The target was a DUF6439 family protein from an unclassified Synechococcus, or possibly one domain of it. Its binding site was mostly helical surface with adjoining loops, and the binder was a 112-residue nanobody. Every structure and binding effect described here was computed, not measured.

Target sequence: MSTLQQWPEASRASAESLHRLLTIDNRNWHAQKSQPQRRGAEQLAAALVQLLDPSNPPNAPLSTQQRQDAIALLESALGWLRGELKDPGCPSHGH

Starting nanobody: EVQLVESGGGLVQAGGSLRLSCVASGIDIIFQVMAWYRQPPGNERDWVATITPRRTNYADSVKGRFTVSRDNAKNTLYLQMNSLEPEDTATYYCWDITGGIWGQGTLVTVSS

A model of the two together, with the target as the first chain:
């Protein structure tokens, strides 16, 4: 049986902190203009959180769920970065 | 702060239809990567469908029978389930992949 390795200490905590900092919630959205690059960055940070989960050690394959979730996040992030997705801004501000 | 609440589960006969709702608060779901998962009794959670701001993808077992949609005005994710089969019996979960938040689940039972 191979010995499972661990992600570097604090890597998960750092990704989670970054993700929280980048999260756009209802309060942030209404107070801020459209931020498609930040939407992309949020998706990338969320993907890192999925990958760095302790249940997915760095020397083993991802779980089916986490692989699917991470891929979906990366595809969405790519759509934001390529300008293929639109953030219309807060509904109260119009377009 | 962020919550997802599923509803619409229940008992339905095989061949029937049911629409599940997932109401979100604290975030705007239009920008999230969202999914429906289900957990059959005594089994692991299975992927059902994923919706991004651009696309929807379905598991082969539900393709053509289930449809995911969003209603921005109600901040609600839907799962329309048609042609239900007994093997669709499960607790259905709304999953905000971007935010890392699961809903509490809603039970769907399909009787033969």
């Amino acid at each position: 049986m191979s010995t499972l390795q661990q992600w570097p200490e604090a890597s998960r905590a750092s990704a989670e902190s970054l993700h929280r900092l980048l999260t756009i919630d209802n309060r942030n959205w209404h107070a801020q203009k459209s931020q498609p690059q930040r939407r992309g960055a949020e998706q990338l940070a969320a993907a890192l959180v999925q990958l760095l989960d302790p249940s997915n050690p760095p020397n083993a394959p991802l779980s089916t769920q986490q692989r699917q979730d991470a891929i979906a996040l990366l595809e969405s992030a790519l759509g934001w970065l390529r300008g293929e997705l639109k953030d219309p801004g807060c509904p109260s501000h119009g377009h | 702060e962020v919550q997802l609440v599923e509803s619409g589960g229940g008992l339905v006969q095989a061949g029937g239809s049911l629409r599940l709702s997932c109401v979100a608060s604290g975030i705007d779901i239009i920008f999230q990567v969202m999914a429906w998962y289900r957990q059959p009794p005594g089994n692991e959670r299975d992927w059902v469908a994923t919706i991004t701001p651009r696309r929807t993808n379905y598991a082969d077992s539900v393709k053509g029978r289930f449809t995911v949609s969003r209603d921005n005005a109600k901040n609600t994710l839907y799962l329309q389930m048609n042609s239900l089969e007994p093997e669709d019996t499960a607790t259905y979960y709304c999953w905000d992949i971007t935010g890392g938040i699961w809903g509490q689940g809603t039970l769907v039972t399909v009787s033969s």

Numbering runs sequentially along each chain and follows no antibody scheme. At the start, CDR1 lay around target Trp29, Arg39 and Trp80, CDR2 reached target Glu84 and Leu85, and CDR3 met target His19, Glu42, Gln43 and Leu73. Framework residues touched target Gln65, Gln68 and Asp69. Each variant was built on and compared with the working design, the best one up to that point.

The first variant, D28E+F31R in CDR1, ranked lower. Binder Asp28 had rested against target Trp29, and Phe31 had sat among target Trp29, Arg39, Trp80, Asp87 and Pro88. The variant could not be placed reliably. An arginine may be unwelcome beside target Arg39, but the two swaps could not be separated.

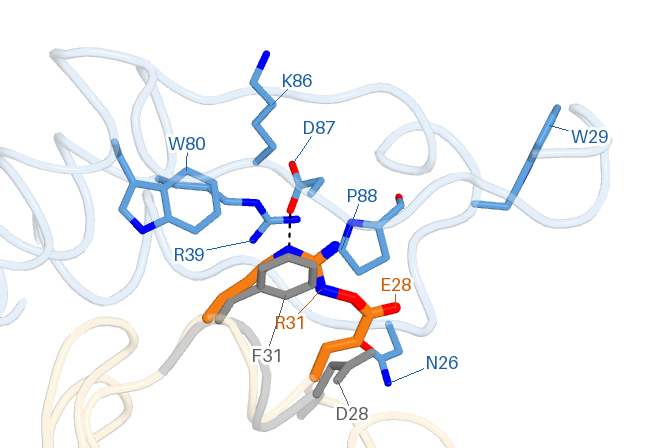
D28E+F31R near target Trp29, Arg39 and Trp80, with old side chains in gray, new ones in orange and target residues in blue. Only one of the repeated predictions is pictured each time, with dashes for its possible hydrogen bonds; only those that persist from model to model count as bonds in the text.

G100L in CDR3 was expected to enhance affinity. The glycine had made no lasting contact, whereas leucine settled against target His19 and Val49. Covering that surface with a nonpolar side chain apparently outweighed the loss of a hydrogen bond from binder Thr98 to target Gln43. This became the working design.

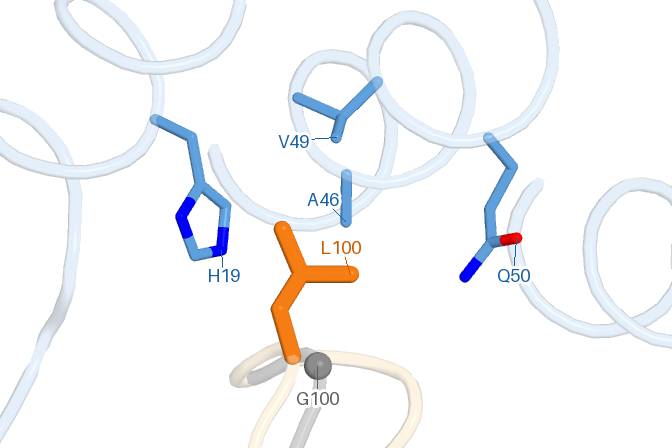
G100L with target His19, Ala46, Val49 and Gln50.

With G26N in CDR1, predicted affinity was essentially unchanged. Binder position 26 hydrogen-bonded to target Asn26 backbone to backbone, which either residue could do. Binder Ile27 lost touch with target Asp25, and Arg54 with target Glu84, at no evident cost. The swap was not kept.

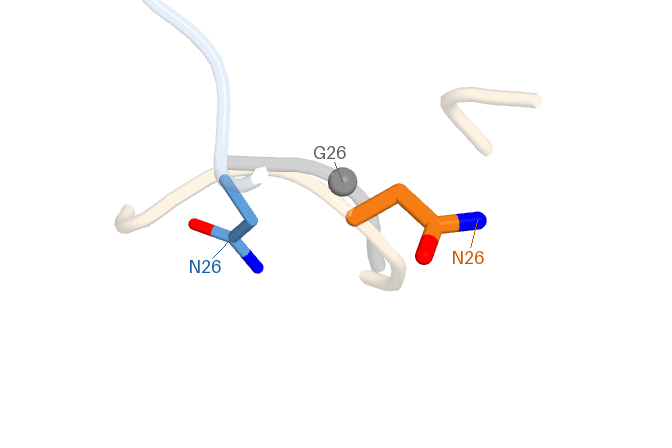
G26N beside target Asn26.

I97T+G99E in CDR3 was less likely to bind, by the model. Threonine kept the isoleucine's contacts with target Asp69 and Leu73, though with a more polar side chain. Binder Gly99 had only grazed target His19, and its replacement put a negative charge near target Glu42. Repulsion was a plausible cause, although the threonine may have contributed.

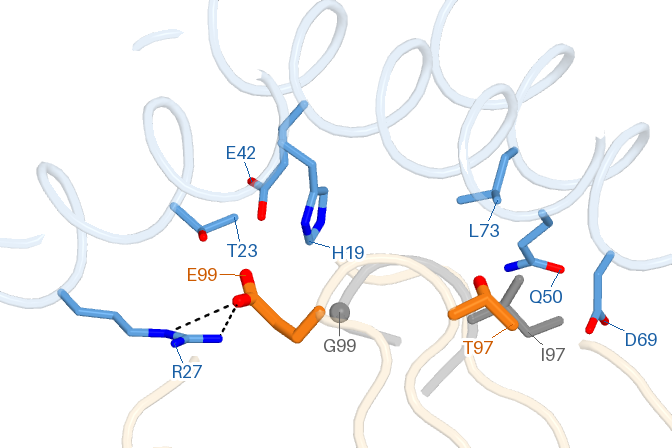
I97T+G99E with target His19, Glu42, Asp69 and Leu73.

R54T+I97G+T98V ranked below the working design. In CDR2, threonine lost the arginine's contacts with target Glu84 and Leu85. In CDR3, glycine only brushed target Ala46 and Leu73, where isoleucine had leaned on Asp69 and Leu73. Binder Val98 preserved the backbone hydrogen bond to target His19 and the contacts with Glu42 and Gln43, so the trimmed side chains at 54 and 97 were the likelier culprits.

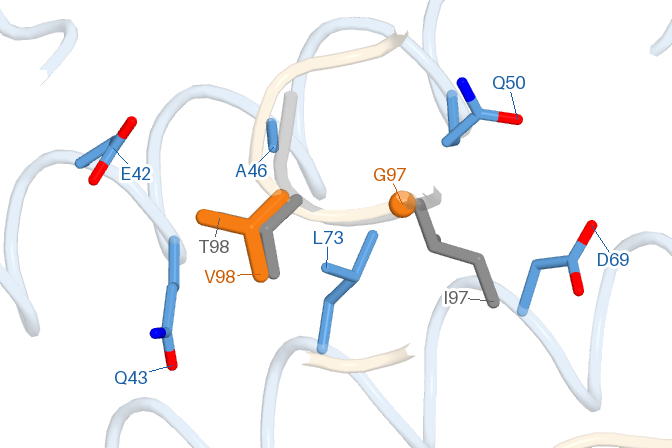
I97G and T98V with target Glu42, Gln43, Asp69 and Leu73.

V33Y in CDR1 was expected to reduce affinity sharply. The valine had fitted against target Ala72 and Leu73, and with tyrosine no dependable binding arrangement emerged. There was probably too little room against that helix for an aromatic ring.

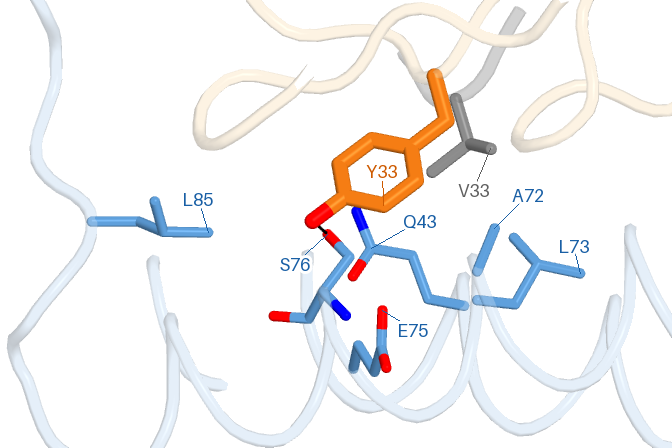
V33Y with target Ala72, Leu73 and Ser76.

F31Y ranked about level with the working design. The tyrosine no longer touched target Trp29, but it retained the contacts with Arg39, Trp80, Asp87 and Pro88 and the backbone hydrogen bond to Gln43. The added hydroxyl seemed tolerated without offering anything, and phenylalanine stayed.

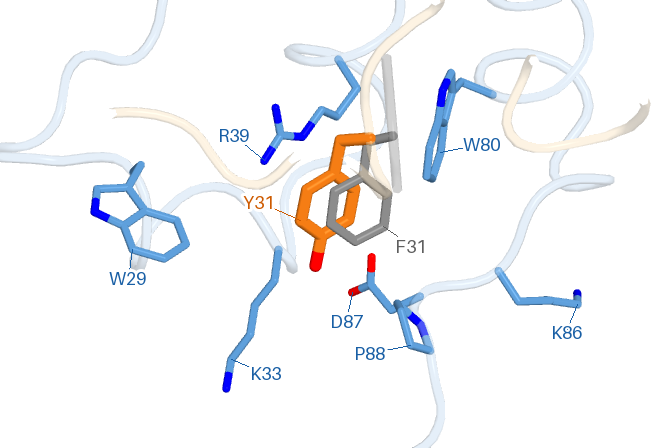
F31Y among target Trp29, Arg39, Trp80, Asp87 and Pro88.

R54L+T98V+G99K was far more likely to bind, by the model. Where glycine had offered almost nothing, binder Lys99 formed a salt bridge with target Glu42, hydrogen-bonded to Thr23 and the backbone of Ile24, and lay along Trp29. Binder Leu54 touched target Glu75 in place of Glu84 and Leu85, while Val98 kept the threonine's contacts.

CDR1 also rearranged, giving up its backbone bond to target Asn26 as binder Ile27 met target Trp29 and Asp28 engaged target Trp29 and Lys33. A positive charge beside target Glu42 was the most appealing explanation, though no swap was isolated. All three entered the working design.

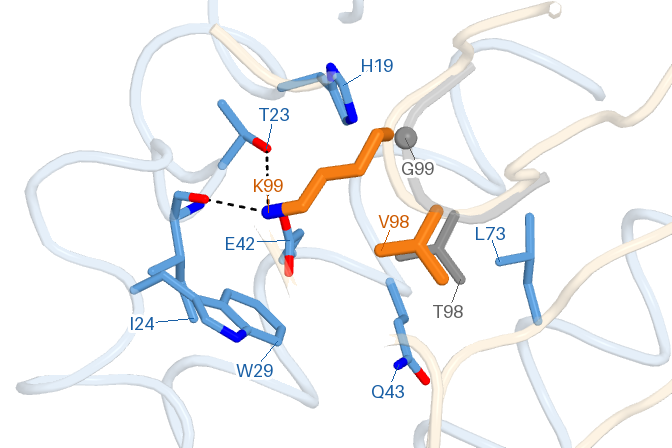
T98V and G99K with target His19, Thr23, Ile24, Trp29 and Glu42.

Predicted affinity fell with D28A+F31T+L54M. Binder Ala28 still touched target Trp29 but lost the aspartate's hydrogen bond to it and its salt bridge with target Lys33. Binder Thr31 gained a hydrogen bond to target Arg39 and remained against Trp80, while Met54 traded target Glu75 for Leu85. The new contacts apparently did not repay the loss of the carboxylate and the aromatic ring.

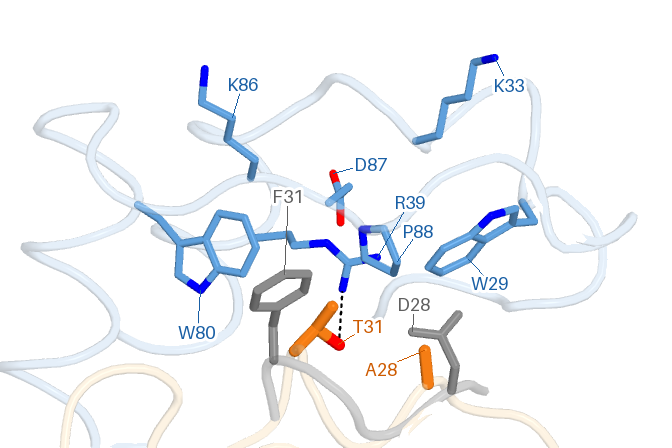
D28A and F31T with target Trp29, Lys33, Arg39 and Trp80.

D28I+F31W+T52W ranked lower. Isoleucine gave up the same polar bonds to target Trp29 and Lys33, though its backbone bonded to target Asn26. Binder Trp31 reached target Trp29, Trp80 and Pro88, and in CDR2, Trp52 added a hydrogen bond to the backbone of target Ala72, which the threonine had simply touched. Binder Ile27 and Val33 lost contacts, so the bulkier rings may have disturbed their neighbours.

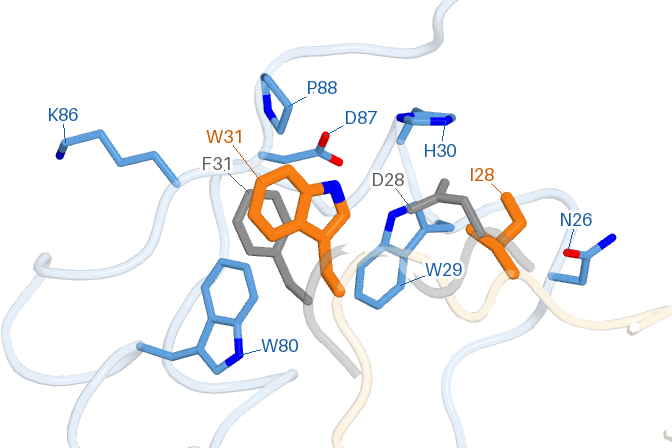
D28I and F31W with target Asn26, Trp29, Trp80 and Pro88.

I97V+V98T+K99D was expected to reduce affinity greatly. Binder Val97 still met target Asp69 and Leu73, and Thr98 kept its backbone bond to target His19. Aspartate, however, replaced the lysine's salt bridge and hydrogen bonds with a like charge beside target Glu42, and CDR1 contacts with target Trp29 and Lys33 fell away. Together with the earlier glutamate, this suggested that acids suited position 99 poorly.

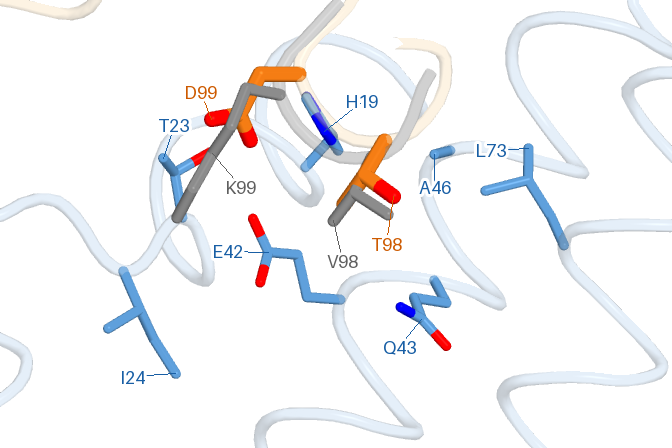
V98T and K99D with target His19, Thr23, Ile24 and Glu42.

By the model, F31Y+R55G+L100A was much less likely to bind. Glycine removed the salt bridge between Arg55 in CDR2 and target Glu75, alanine fell short of the leucine's partners, target His19 and Val49, and the nanobody shifted on the target. Binder Tyr31 stayed against target Trp80 and Asp87. Since it had been neutral alone in an earlier design, the two truncations probably did the damage.

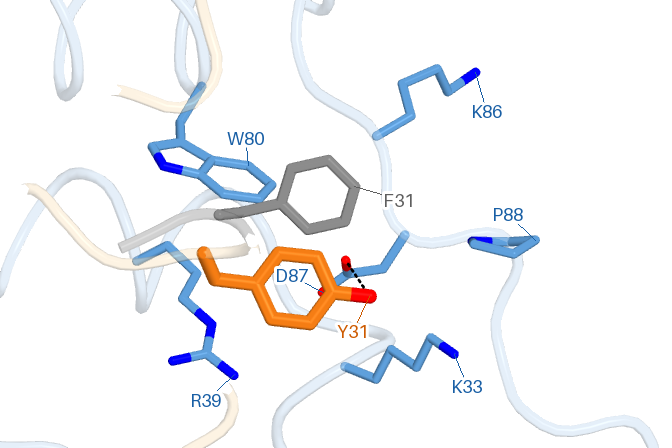
F31Y with target Arg39, Trp80 and Asp87.

L54I+L100I ranked far lower. Binder Ile54 only skimmed target Glu75 and Leu85, where leucine had rested on Glu75. Binder Ile100 kept target His19 and Val49 and added Ala46. These local contacts hardly explained so large a drop. Branching closer to the backbone may have altered the loops, since binder Ile27 and Asp28 also lost contacts with target Trp29 and Lys33.

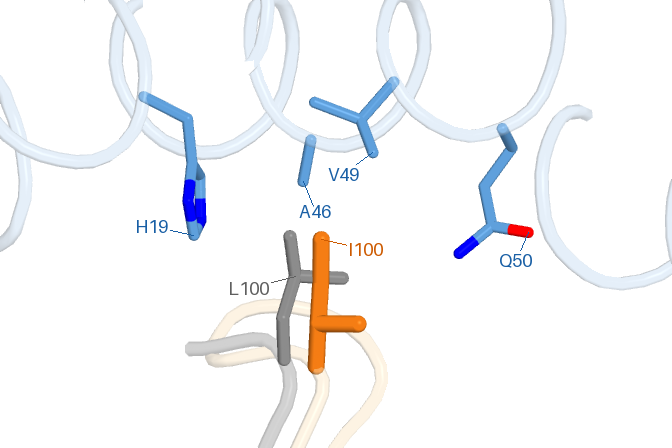
L100I with target His19, Ala46, Val49 and Gln50.

A large drop in affinity was predicted for K99Y+L100T. The tyrosine touched target Thr23 but had neither the lysine's salt bridge to Glu42 nor its hydrogen bonds. The threonine left target His19 and Val49 and only just reached Gln50, and the binding orientation moved. CDR3 had seemingly lost a charged anchor and a nonpolar one together.

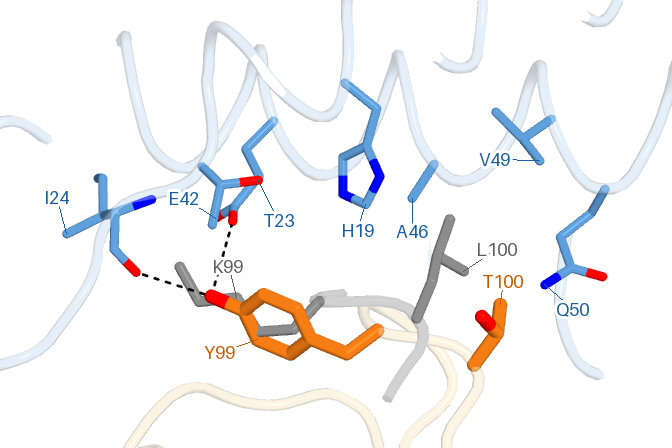
K99Y+L100T with target His19, Thr23, Glu42, Val49 and Gln50.

G26N+I97V was expected to enhance affinity. Binder Asn26 made firmer contact with target Asn26 than the glycine now did, and Val97 kept the isoleucine's contacts with target Asp69 and Leu73. Binder Trp95 gained a hydrogen bond to target Asp69, and Val98 reached target Leu73, so the smaller side chain may have let CDR3 sit closer. G26N had been neutral before, but in a different background, so credit remained uncertain. Both swaps joined the working design.

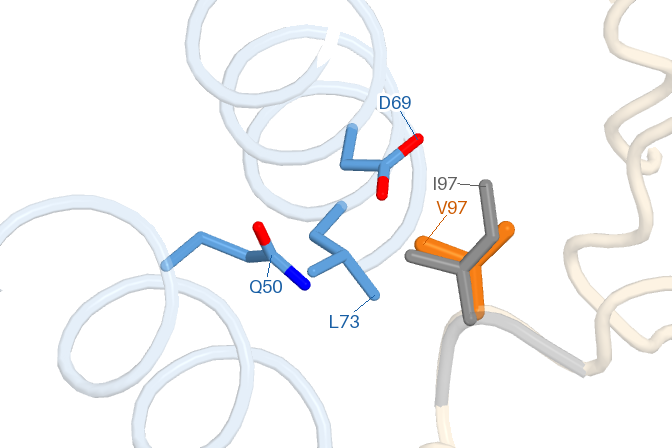
I97V with target Gln50, Asp69 and Leu73.

L100Q was less likely to bind, by the model. Leucine had covered target His19, Ala46 and Val49. Glutamine kept Val49 and hydrogen-bonded to the backbone of Ala46, but it left His19, and binder Val33 lost target Leu73. This single swap suggested that nonpolar coverage was worth more here than a new hydrogen bond.

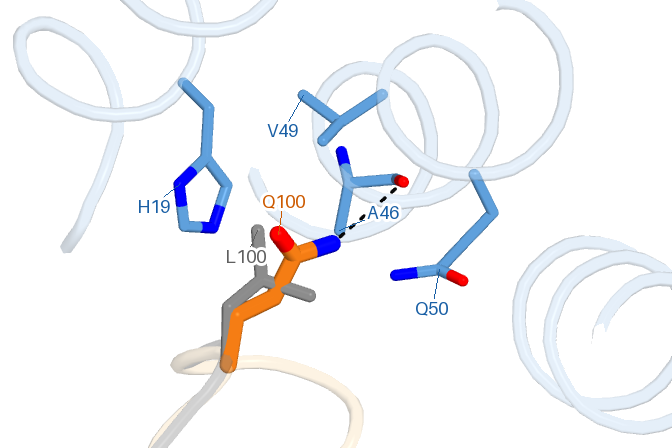
L100Q with target His19, Ala46 and Val49.

Q32K+R55K ranked much lower. In CDR1, Gln32 had hydrogen-bonded to target Arg39, whereas lysine found no stable partner, and other CDR1 contacts with target Asn26, Trp29 and Lys33 disappeared. Binder Lys55 preserved the salt bridge to target Glu75. That pointed toward position 32, where lysine cannot accept a hydrogen bond from arginine, although a cost at 55 could not be excluded.

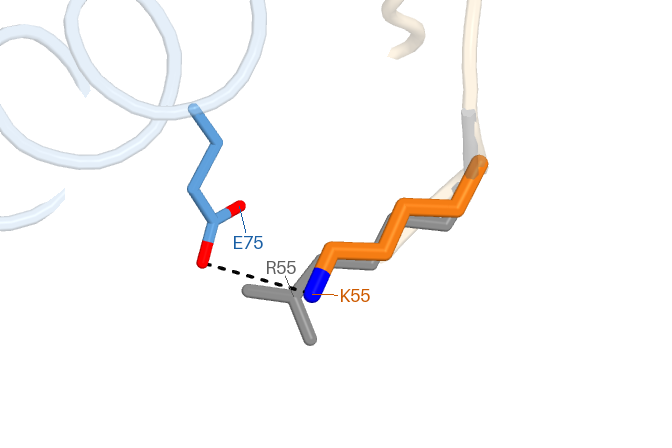
R55K beside target Glu75.

N26E+Q32L+V33I was expected to reduce affinity. Binder Glu26 turned the contact with target Asn26 into a hydrogen bond, Leu32 exchanged the hydrogen bond to target Arg39 for contact with Arg39 and Pro88, and Ile33 spread from target Leu73 to Ala72 and Ser76. Meanwhile binder Ile27 and Asp28 both left target Trp29. The added bulk may have displaced CDR1 at the expense of its polar bonds.

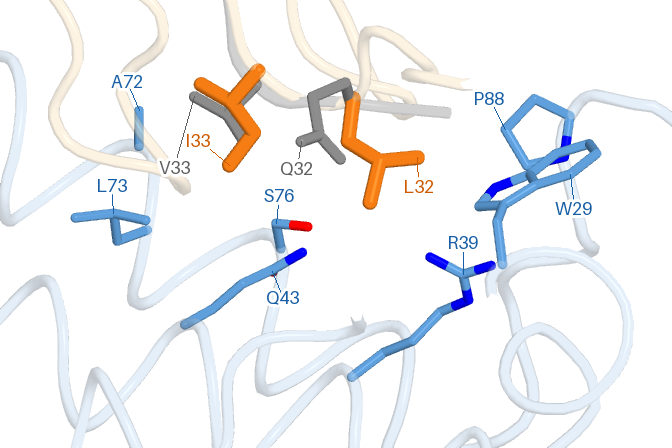
Q32L and V33I with target Arg39, Ala72, Leu73, Ser76 and Pro88.

The best design overall carried G26N+R54L+I97V+T98V+G99K+G100L. It ranked far above the starting nanobody, and its interface was predicted with confidence.

Final nanobody: EVQLVESGGGLVQAGGSLRLSCVASNIDIIFQVMAWYRQPPGNERDWVATITPLRTNYADSVKGRFTVSRDNAKNTLYLQMNSLEPEDTATYYCWDVVKLIWGQGTLVTVSS

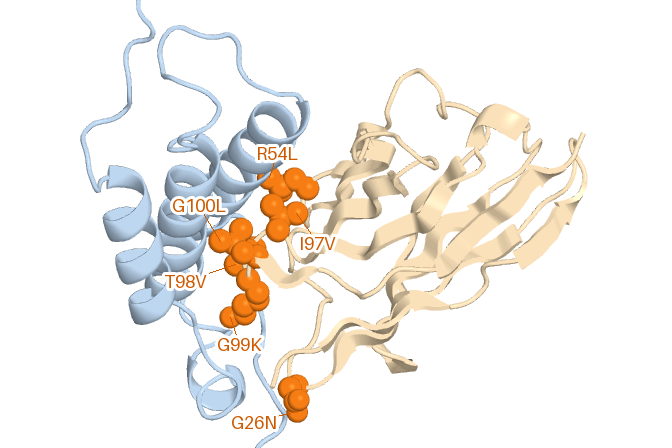
The final complex, with the target in pale blue, the binder in pale orange and side chains that differ from the start as orange spheres.

For this target, the predictions favored a CDR3 that combined charge with nonpolar fit: lysine at 99 for target Glu42 and the Thr23 and Ile24 loop, leucine at 100 over target His19, Ala46 and Val49, and valines at 97 and 98 against target Leu73. Leucine at 100 had the cleanest support, from single swaps, while most other preferences were inferred from combinations.

In CDR1, they favored aspartate at 28 for target Trp29 and Lys33, phenylalanine or tyrosine at 31 beside target Trp80, glutamine at 32 for target Arg39, and a compact valine at 33. In CDR2, the best design paired leucine at 54, which ended with no steady contact, with arginine at 55 for target Glu75. Binder Tyr37 and Trp95, both bonded to target Asp69, and Trp47, against target Thr64 and Gln68, were never varied.

The predictions argued against an acid at 99, a small or polar residue at 100, and a large ring at 33. They also urged caution with isoleucine at 54 and 100 together, and with changes that pulled CDR1 away from target Trp29 and Lys33.